The target was a DUF1344 domain-containing protein from Stappiaceae, and the sequence used may represent a single domain of it. Its binding site consisted of a stretch of β-strand and a neighbouring loop rich in aromatic and acidic residues.

Target sequence: MNFIARMTALALSAMIATSAIAGESEGHIVNIDNENATISLSDGQTYLIPVDFYVDDLQPGMKVRVVFDEEGGQKVLADLQIEE

Starting nanobody sequence: QVQLVESGGGSVQAGGSLRLSCAASGSTFSKYNMGWYRQAPGKQRELVAAISSSGRTDYADFVKGRFTISRDNAKNTVYLQMNSLKPEDTAVYYCKASRSVSPHYRDENGYWGQGTQVTVSS

Backbone model:
């Protein structure tokens, strides 16, 4: 698990700067849309990619684990970890 | 499954230079994003510099061009060249290896070294 995912579990106990991470998911990359800065996974969901992420290594077919926040019906990546 | 060993720390006078090395073993180094972090007494561990598997670099604002991160995939080693050192750079410096693509995400599932002390005297 990434530090943010572990920190959000610990941050729930801290109760001061609580912005709970909306979720985690796993899947294979189905599509990468550079124009809209999004990635679609085999879990059926589309995620926004923050501008500071290292996206050059991402390709369709890769197995990934994502951590995301949800805001206004939009899933924004907090982390993406390449598994294969 | 990845082991990291930092070296190159020590004591220097302000304005001096040090080169930190982080040797990796156990796994395919070239696929990892690497980073240097530091922790001073009483402070939280903070990112200093990161280098992706494809060679993209990112630096904390306080670095201001004084440090350079690099990697040598043939030697499974990442380096931090630290120039113009200041007393506020005094800290334990840690190397991290991760499959995360987020340079600022504090990934507890990454692999960490045991750290090397850097002390900068005025």
């Amino acid at each position: 698990m990434n530090f943010i995912a572990r920190m959000t579990a610990l941050a729930l106990s801290a109760m001061i700067a609580t912005s709970a991470i909306a979720g985690e998911s796993e899947g294979h990359i189905v599509n990468i849309d550079n124009e809209n800065a999004t990635i679609s996974l085999s879990d059926g969901q589309t995620y926004l990619i923050p501008v500071d992420f290292y996206v050059d290594d991402l390709q369709p077919g890769m197995k990934v684990r994502v951590v995301f926040d949800e805001e206004g019906g939009q899933k924004v990546l907090a982390d993406l970890q390449i598994e294969e | 499954q990845v082991q990291l060993v930092e070296s190159g720390g020590g004591s220097v006078q302000a304005g001096g230079s040090l080169r930190l090395s982080c040797a990796a073993s156990g796994s395919t180094f070239s696929k990892y994003n690497m980073g240097w972090y530091r922790q001073a007494p009483g402070k939280q561990r903070e990112l200093v510099a990161a280098i992706s598997s494809s060679g993209r670099t990112d630096y904390a604002d306080f670095v201001k061009g004084r440090f350079t991160i690099s990697r040598d995939n043939a030697k499974n080693t990442v380096y931090l060249q630290m120039n113009s050192l200041k007393p506020e750079d005094t800290a334990v410096y840690y190397c991290k290896a991760s499959r995360s693509v987020s340079p600022h995400y504090r990934d507890e599932n990454g692999y960490w070294g045991q750290g090397t002390q850097v002390t900068v005297s005025s």

Residues were numbered sequentially along each chain, without an antibody numbering scheme. All structures and effects on binding were computed, and none was measured experimentally.

In the starting model, the binder's CDR3 lay between the target strand (Ala78 to Ile82) and the target loop (Asp52 to Tyr54), forming backbone hydrogen bonds with both. Binder Asn33 in CDR1 and Ser52 in CDR2 rested against target Tyr54. This design served as the initial running best, and a substitution was carried forward only if it improved predicted binding.

The S102Y substitution replaced a CDR3 serine that lay against target Phe53. It made no appreciable difference to predicted binding. The tyrosine touched target Asp52 as well as Phe53, and binder Asn109 reached target Gln81. The position apparently had room for a large ring but gained little from it.

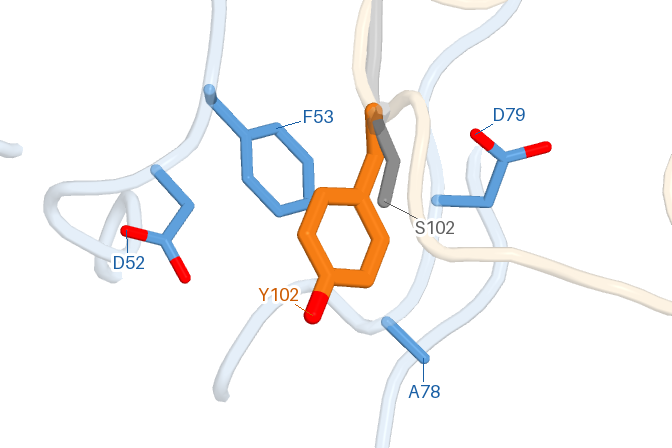
Close-up of S102Y, with the old side chain in gray, the new one in orange, and target Asp52, Phe53, Ala78 and Asp79 in blue. Only one of the repeated predictions is pictured each time, with dashes for its possible hydrogen bonds; only those that persist from model to model count as bonds in the text.

S98D changed a CDR3 serine that had no consistent contact with the target. Set against the running best, the variant was indistinguishable in computed binding. The aspartate likewise found no lasting partner, although the binder shifted and its Pro103 came to rest on target Phe53.

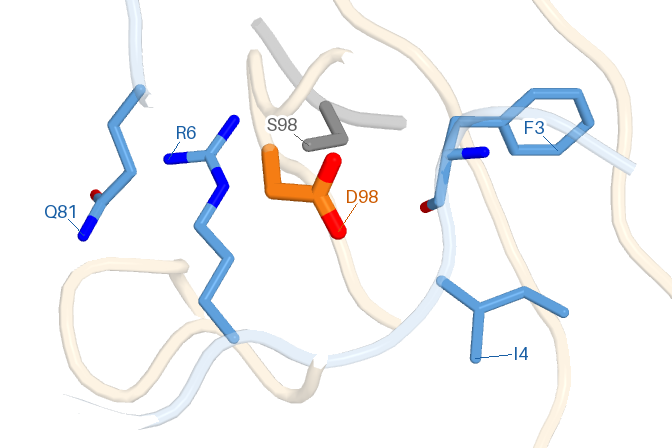
S98D, shown with target Phe3, Ile4, Arg6 and Gln81.

D107Y replaced a CDR3 aspartate that only grazed target Gln81. Predicted binding moved in neither direction. The tyrosine made no stable contact. Elsewhere, binder Ser102 gained a hydrogen bond to the backbone of target Ala78, binder His104 replaced Pro103 against target Asp52, and binder Glu108 approached the like charge of target Asp79. These changes may have offset one another.

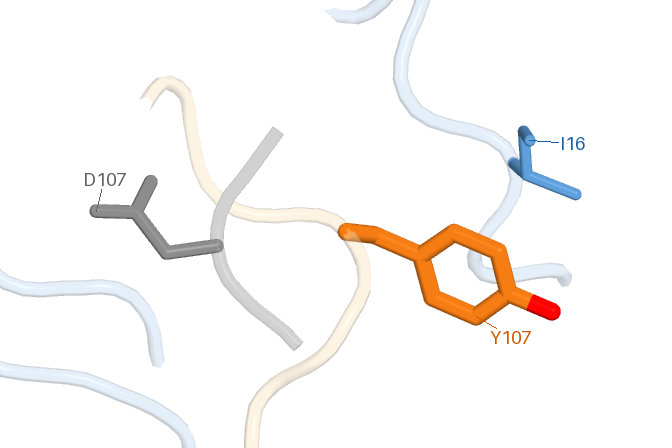
D107Y, with the old binder laid onto the new pose and target Ile16 drawn.

P103E replaced the CDR3 proline that sat against target Asp52 and Tyr54. It made predicted binding weaker, and the variant could not be placed reliably on the target. Loss of the proline's rigidity and the arrival of a negative charge near target Asp52 were both plausible causes.

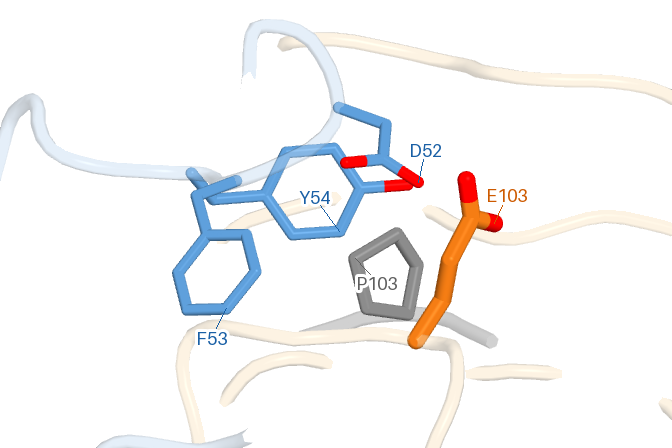
P103E, shown with target Asp52, Phe53 and Tyr54.

In CDR2, I51Y changed an isoleucine that made marginal contact with target Tyr54. Compared with the running best, the variant was predicted to bind about equally well. The tyrosine also just brushed target Tyr54, suggesting that its extra bulk went unused. Binder Val101 gained contact with target Leu58, and binder His104 again displaced Pro103 at target Asp52.

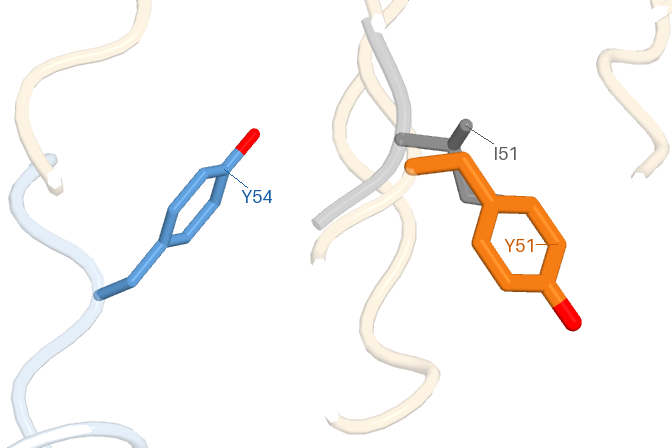
I51Y, shown with target Tyr54.

R106Y replaced a CDR3 arginine that had no regular partner on the target. Predicted binding moved upward, and the variant became the running best. The tyrosine did not engage the target consistently either, so the contacts did not explain the gain. An indirect effect on the shape of CDR3 was possible.

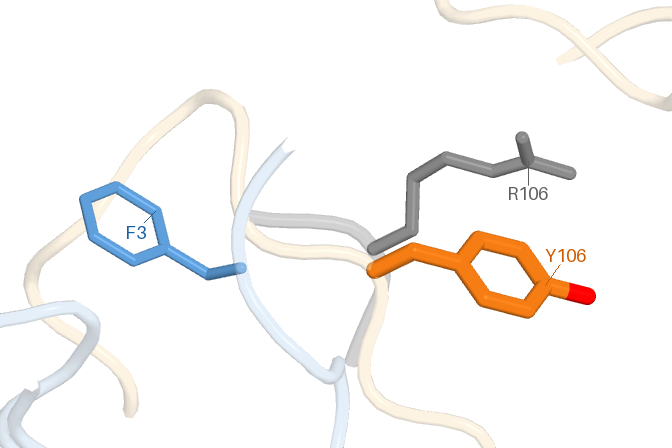
R106Y, shown with target Phe3.

On the R106Y background, V101P altered a CDR3 valine that nestled among target Phe53, Tyr54, Leu80 and Ile82 and formed main-chain hydrogen bonds with Tyr54 and Leu80. The substitution made predicted binding much weaker, and no dependable binding mode emerged. Proline has no amide hydrogen and restricts the backbone, so it probably disrupted the pairing that joined this residue to both parts of the site.

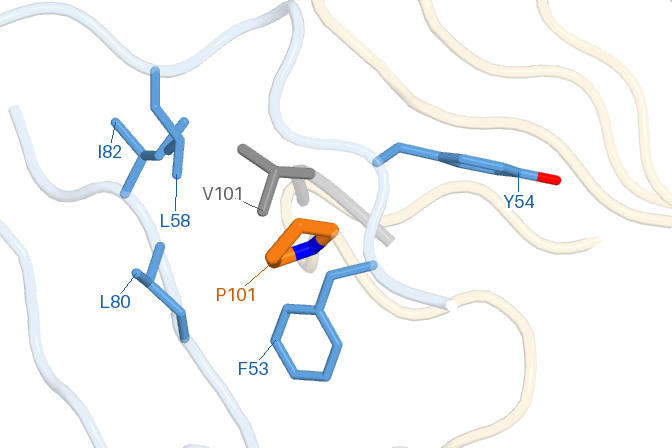
V101P, shown with target Phe53, Tyr54, Leu58, Leu80 and Ile82.

S102D replaced binder Ser102, which in the running best touched target Phe53 and Asp79. Against that design, the variant's computed binding was far inferior. Its position on the target was uncertain, but the likely difficulty was repulsion between the new carboxylate and target Asp79, with target Asp52 also nearby.

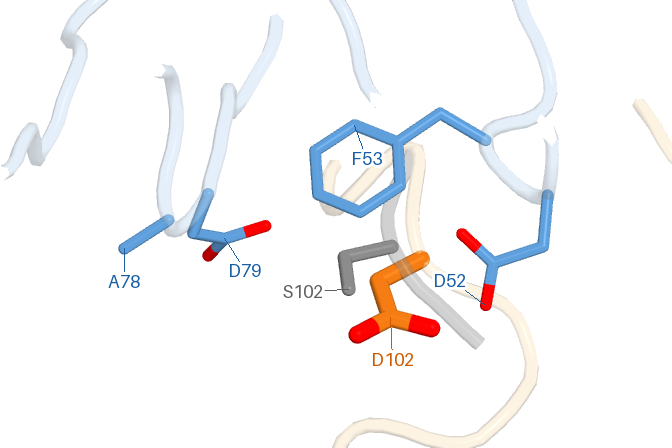
S102D, shown with target Asp52, Phe53, Ala78 and Asp79.

S52D changed the CDR2 serine that rested on target Tyr54. The predicted direction for binding was downward, and the model gave no trustworthy arrangement of the complex. A carboxylate is costly to desolvate against an aromatic ring, and the acidic target loop, which includes Asp56 and Asp57, may also have repelled it.

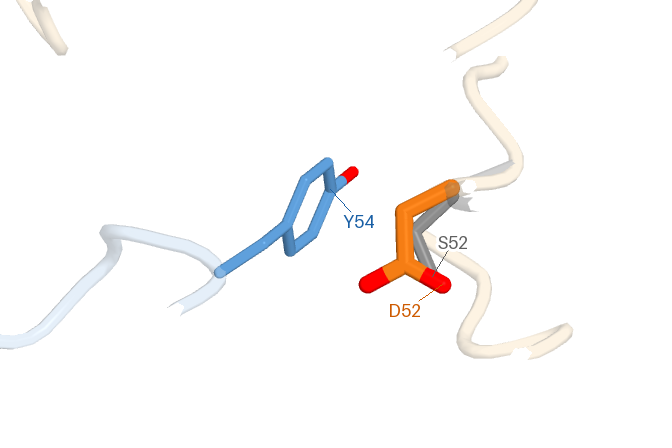
S52D, with the variant laid onto the earlier design's pose and target Tyr54 drawn.

S102V exchanged the CDR3 serine beside target Phe53 and Asp79 for a small hydrophobic residue. It weakened predicted binding and left the binder's placement unresolved. Size alone was an unlikely cause, since tyrosine had been tolerated here in the starting design. Valine's β-branching, or its lack of a polar group, may have suited the position poorly.

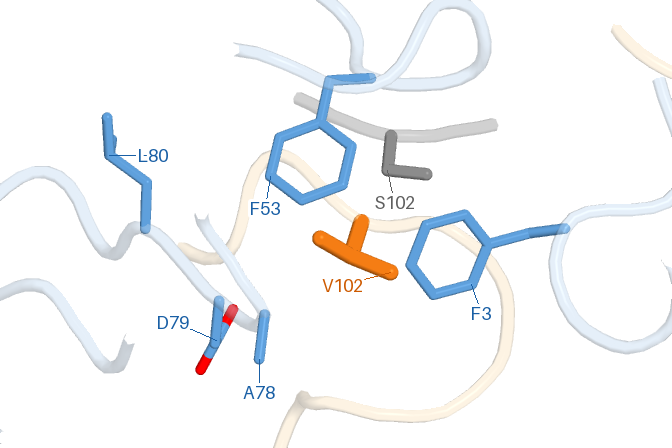
S102V, shown with target Phe3, Phe53, Ala78, Asp79 and Leu80.

V101Y put an aromatic ring in place of the binder valine that contacted target Phe53, Tyr54, Leu80 and Ile82. In modelled binding, the variant could not be told apart from the running best, and it was not kept. The tyrosine preserved the main-chain hydrogen bonds to target Tyr54 and Leu80 while trading contact with Phe53 for Asp57. CDR2 contacts rearranged, and binder Arg99 lost its backbone bond to target Ile82. Together with V101P, this suggested that backbone pairing mattered more here than side-chain size.

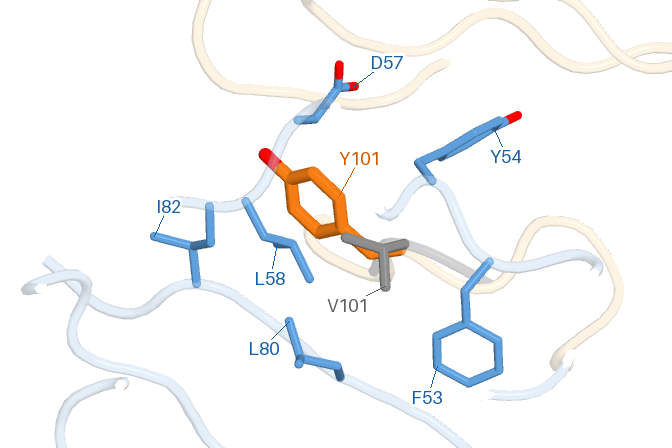
V101Y, shown with target Phe53, Tyr54, Asp57, Leu58, Leu80 and Ile82.

S100N replaced a CDR3 serine that was hydrogen-bonded to target Asp79. Expected binding went down, and the complex could not be modelled with confidence. Asparagine can also donate hydrogen bonds, but its longer side chain may not have fitted where the short hydroxyl did.

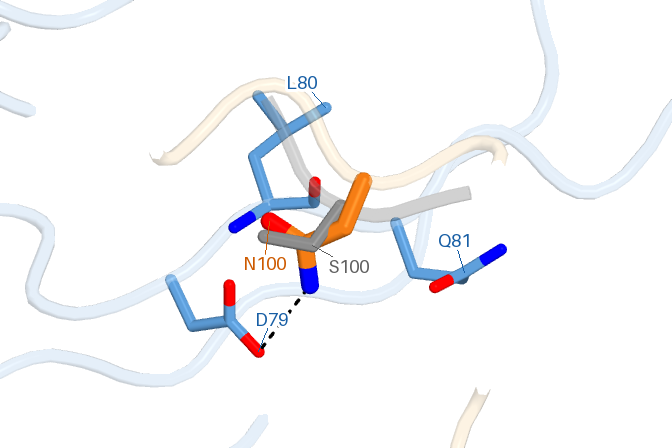
S100N, shown with target Asp79, Leu80 and Gln81.

R99L removed a CDR3 arginine that lay against target Ile82, paired with its backbone and formed a salt bridge with target Glu84. The substitution made computed binding weaker, with no well-defined pose. Leucine could in principle keep the backbone pairing, so the loss of a long, positively charged side chain near an acidic surface was the likelier cause.

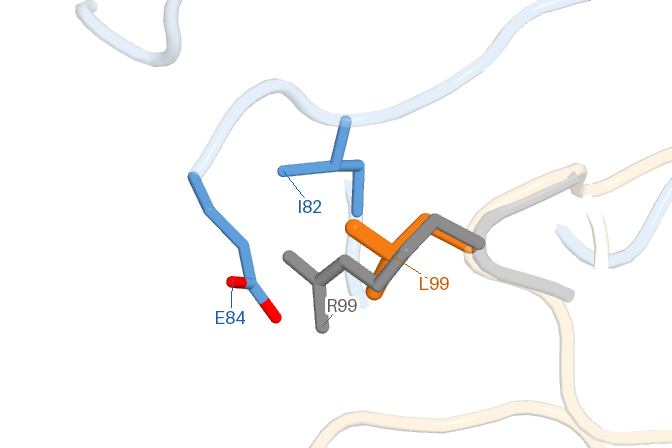
R99L, shown with target Ile82 and Glu84.

S102N introduced an amide in place of the binder serine adjoining target Phe53 and Asp79. Set against the running best, the variant was superior in predicted binding, and S102N+R106Y was carried forward. The asparagine retained those contacts, hydrogen-bonded to the backbone of target Ala78 and used its own backbone to bond with target Asp79. A neutral polar group probably suited this spot because it offered hydrogen bonding without aspartate's charge or valine's branching.

Contacts also changed elsewhere. Binder Ala50 met target Tyr54, binder Tyr105 met target Val67, and binder Arg56 exchanged a salt bridge with target Asp56 for a hydrogen bond to the backbone of target Phe53. Binder Val101 and Pro103 lost touch with target Ile82 and Asp52, respectively.

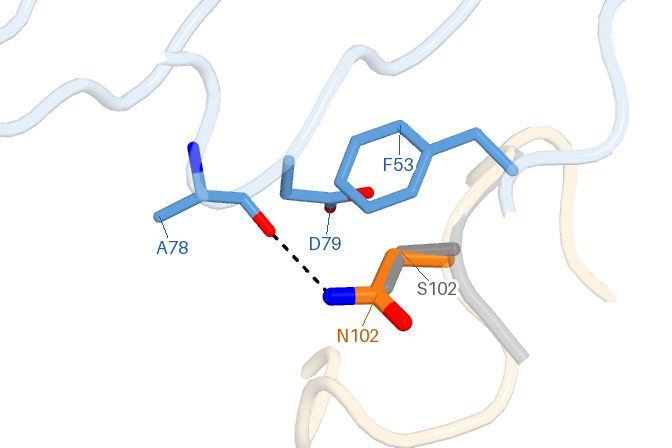
S102N, shown with target Phe53, Ala78 and Asp79.

H104R changed a CDR3 histidine that made no persistent target contact. Predicted binding rose, and S102N+H104R+R106Y became the running best. The arginine only skimmed target Asp52, with no salt bridge evident, so the benefit may have come from longer-range attraction to the acidic site.

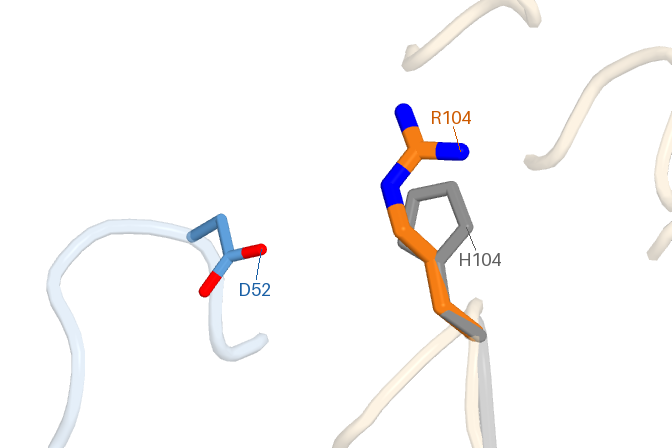
H104R, shown with target Asp52.

N109D replaced a CDR3 asparagine that had no stable partner in the running best. It left predicted binding essentially unchanged and was not retained. The aspartate formed a salt bridge with target Arg65, while binder Asp107 lost a hydrogen bond to target Gln81. That loss, or the cost of desolvating the charges, may have cancelled the benefit of the ion pair.

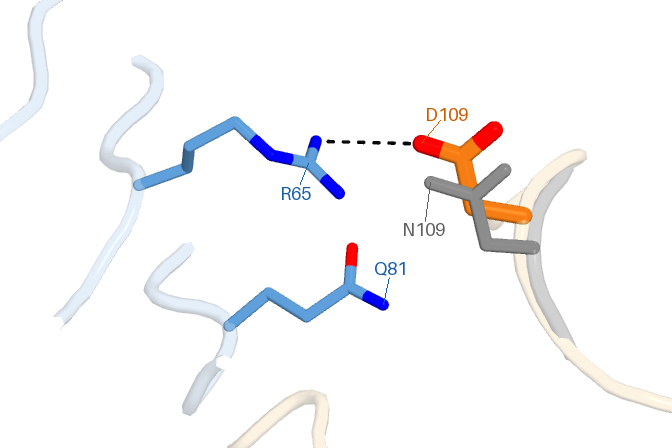
N109D, shown with target Arg65 and Gln81.

Y105N removed the CDR3 ring that lay over target Ala78 and Asp79. The variant's modelled binding was inferior to that of the running best. The asparagine touched target Asp79 and hydrogen-bonded to it but no longer covered Ala78. Binder Ala50 lost contact with target Tyr54, and hydrogen bonds from binder Ser54 to target Asp56 and from the binder Asn102 backbone to target Asp79 disappeared. The ring's broad packing probably helped to seat the wider interface.

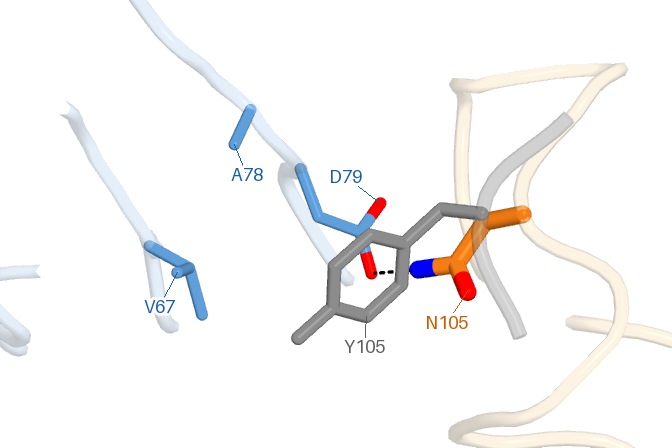
Y105N, shown with target Val67, Ala78 and Asp79.

Y106I replaced the tyrosine introduced earlier in CDR3, which still had no consistent target contact. The direction of predicted binding was upward, and the substitution was kept. Isoleucine found no steady partner either, but the backbone of binder Val101 gained a hydrogen bond to target Asp79, and binder Asn109 settled against target Gln81 as binder Asp107 lost its bond there. As with R106Y, the effect was probably indirect, perhaps acting through loop conformation.

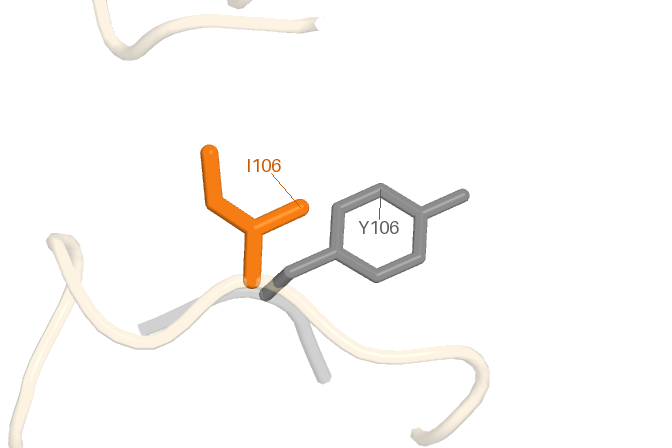
Y106I, with no target residue close enough to be drawn.

The best design overall was S102N+H104R+R106I relative to the start. It was predicted to bind far better than the starting nanobody, and its interface was modelled with confidence.

Final nanobody sequence: QVQLVESGGGSVQAGGSLRLSCAASGSTFSKYNMGWYRQAPGKQRELVAAISSSGRTDYADFVKGRFTISRDNAKNTVYLQMNSLKPEDTAVYYCKASRSVNPRYIDENGYWGQGTQVTVSS

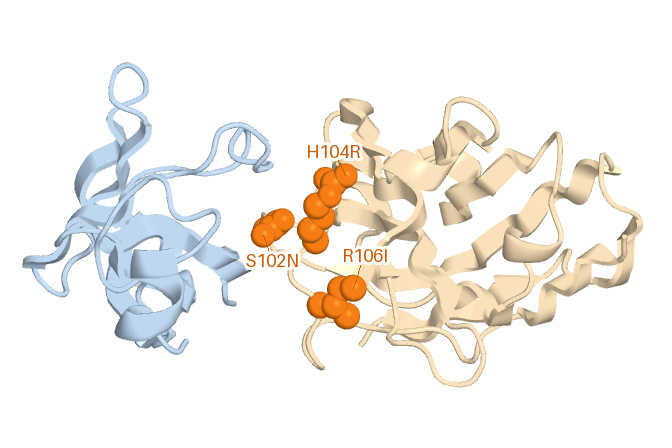
The whole final complex, with the target in pale blue, the binder in pale orange and the side chains that differ from the start as orange spheres.

Overall, the predictions favored a binder whose CDR3 paired its backbone with the target, through position 99 to target Ile82 and position 101 to target Tyr54 and Leu80. Along that binder loop, they favored arginine at 99, a short hydroxyl at 100, and at 101 a residue with a free backbone amide and a side chain able to pack, either valine or tyrosine. They also favored a neutral amide at 102, proline at 103 and an aromatic ring at 105. At the margins, arginine at 104 and isoleucine at 106 were preferred despite little direct contact. Binder Asn33, Ala50, Ser52 and Arg56 surrounded target Tyr54, while binder Ser53 and Ser54 hydrogen-bonded to target Asp57 and Asp56, although only position 52 of this group was varied.

The predictions disfavored acidic side chains at binder positions 52, 102 and 103, close to this aspartate-rich site, whereas aspartate was tolerated at the more peripheral 98 and 109. They also disfavored leucine at 99, asparagine at 100 or 105, valine at 102 and, strongly, proline at 101.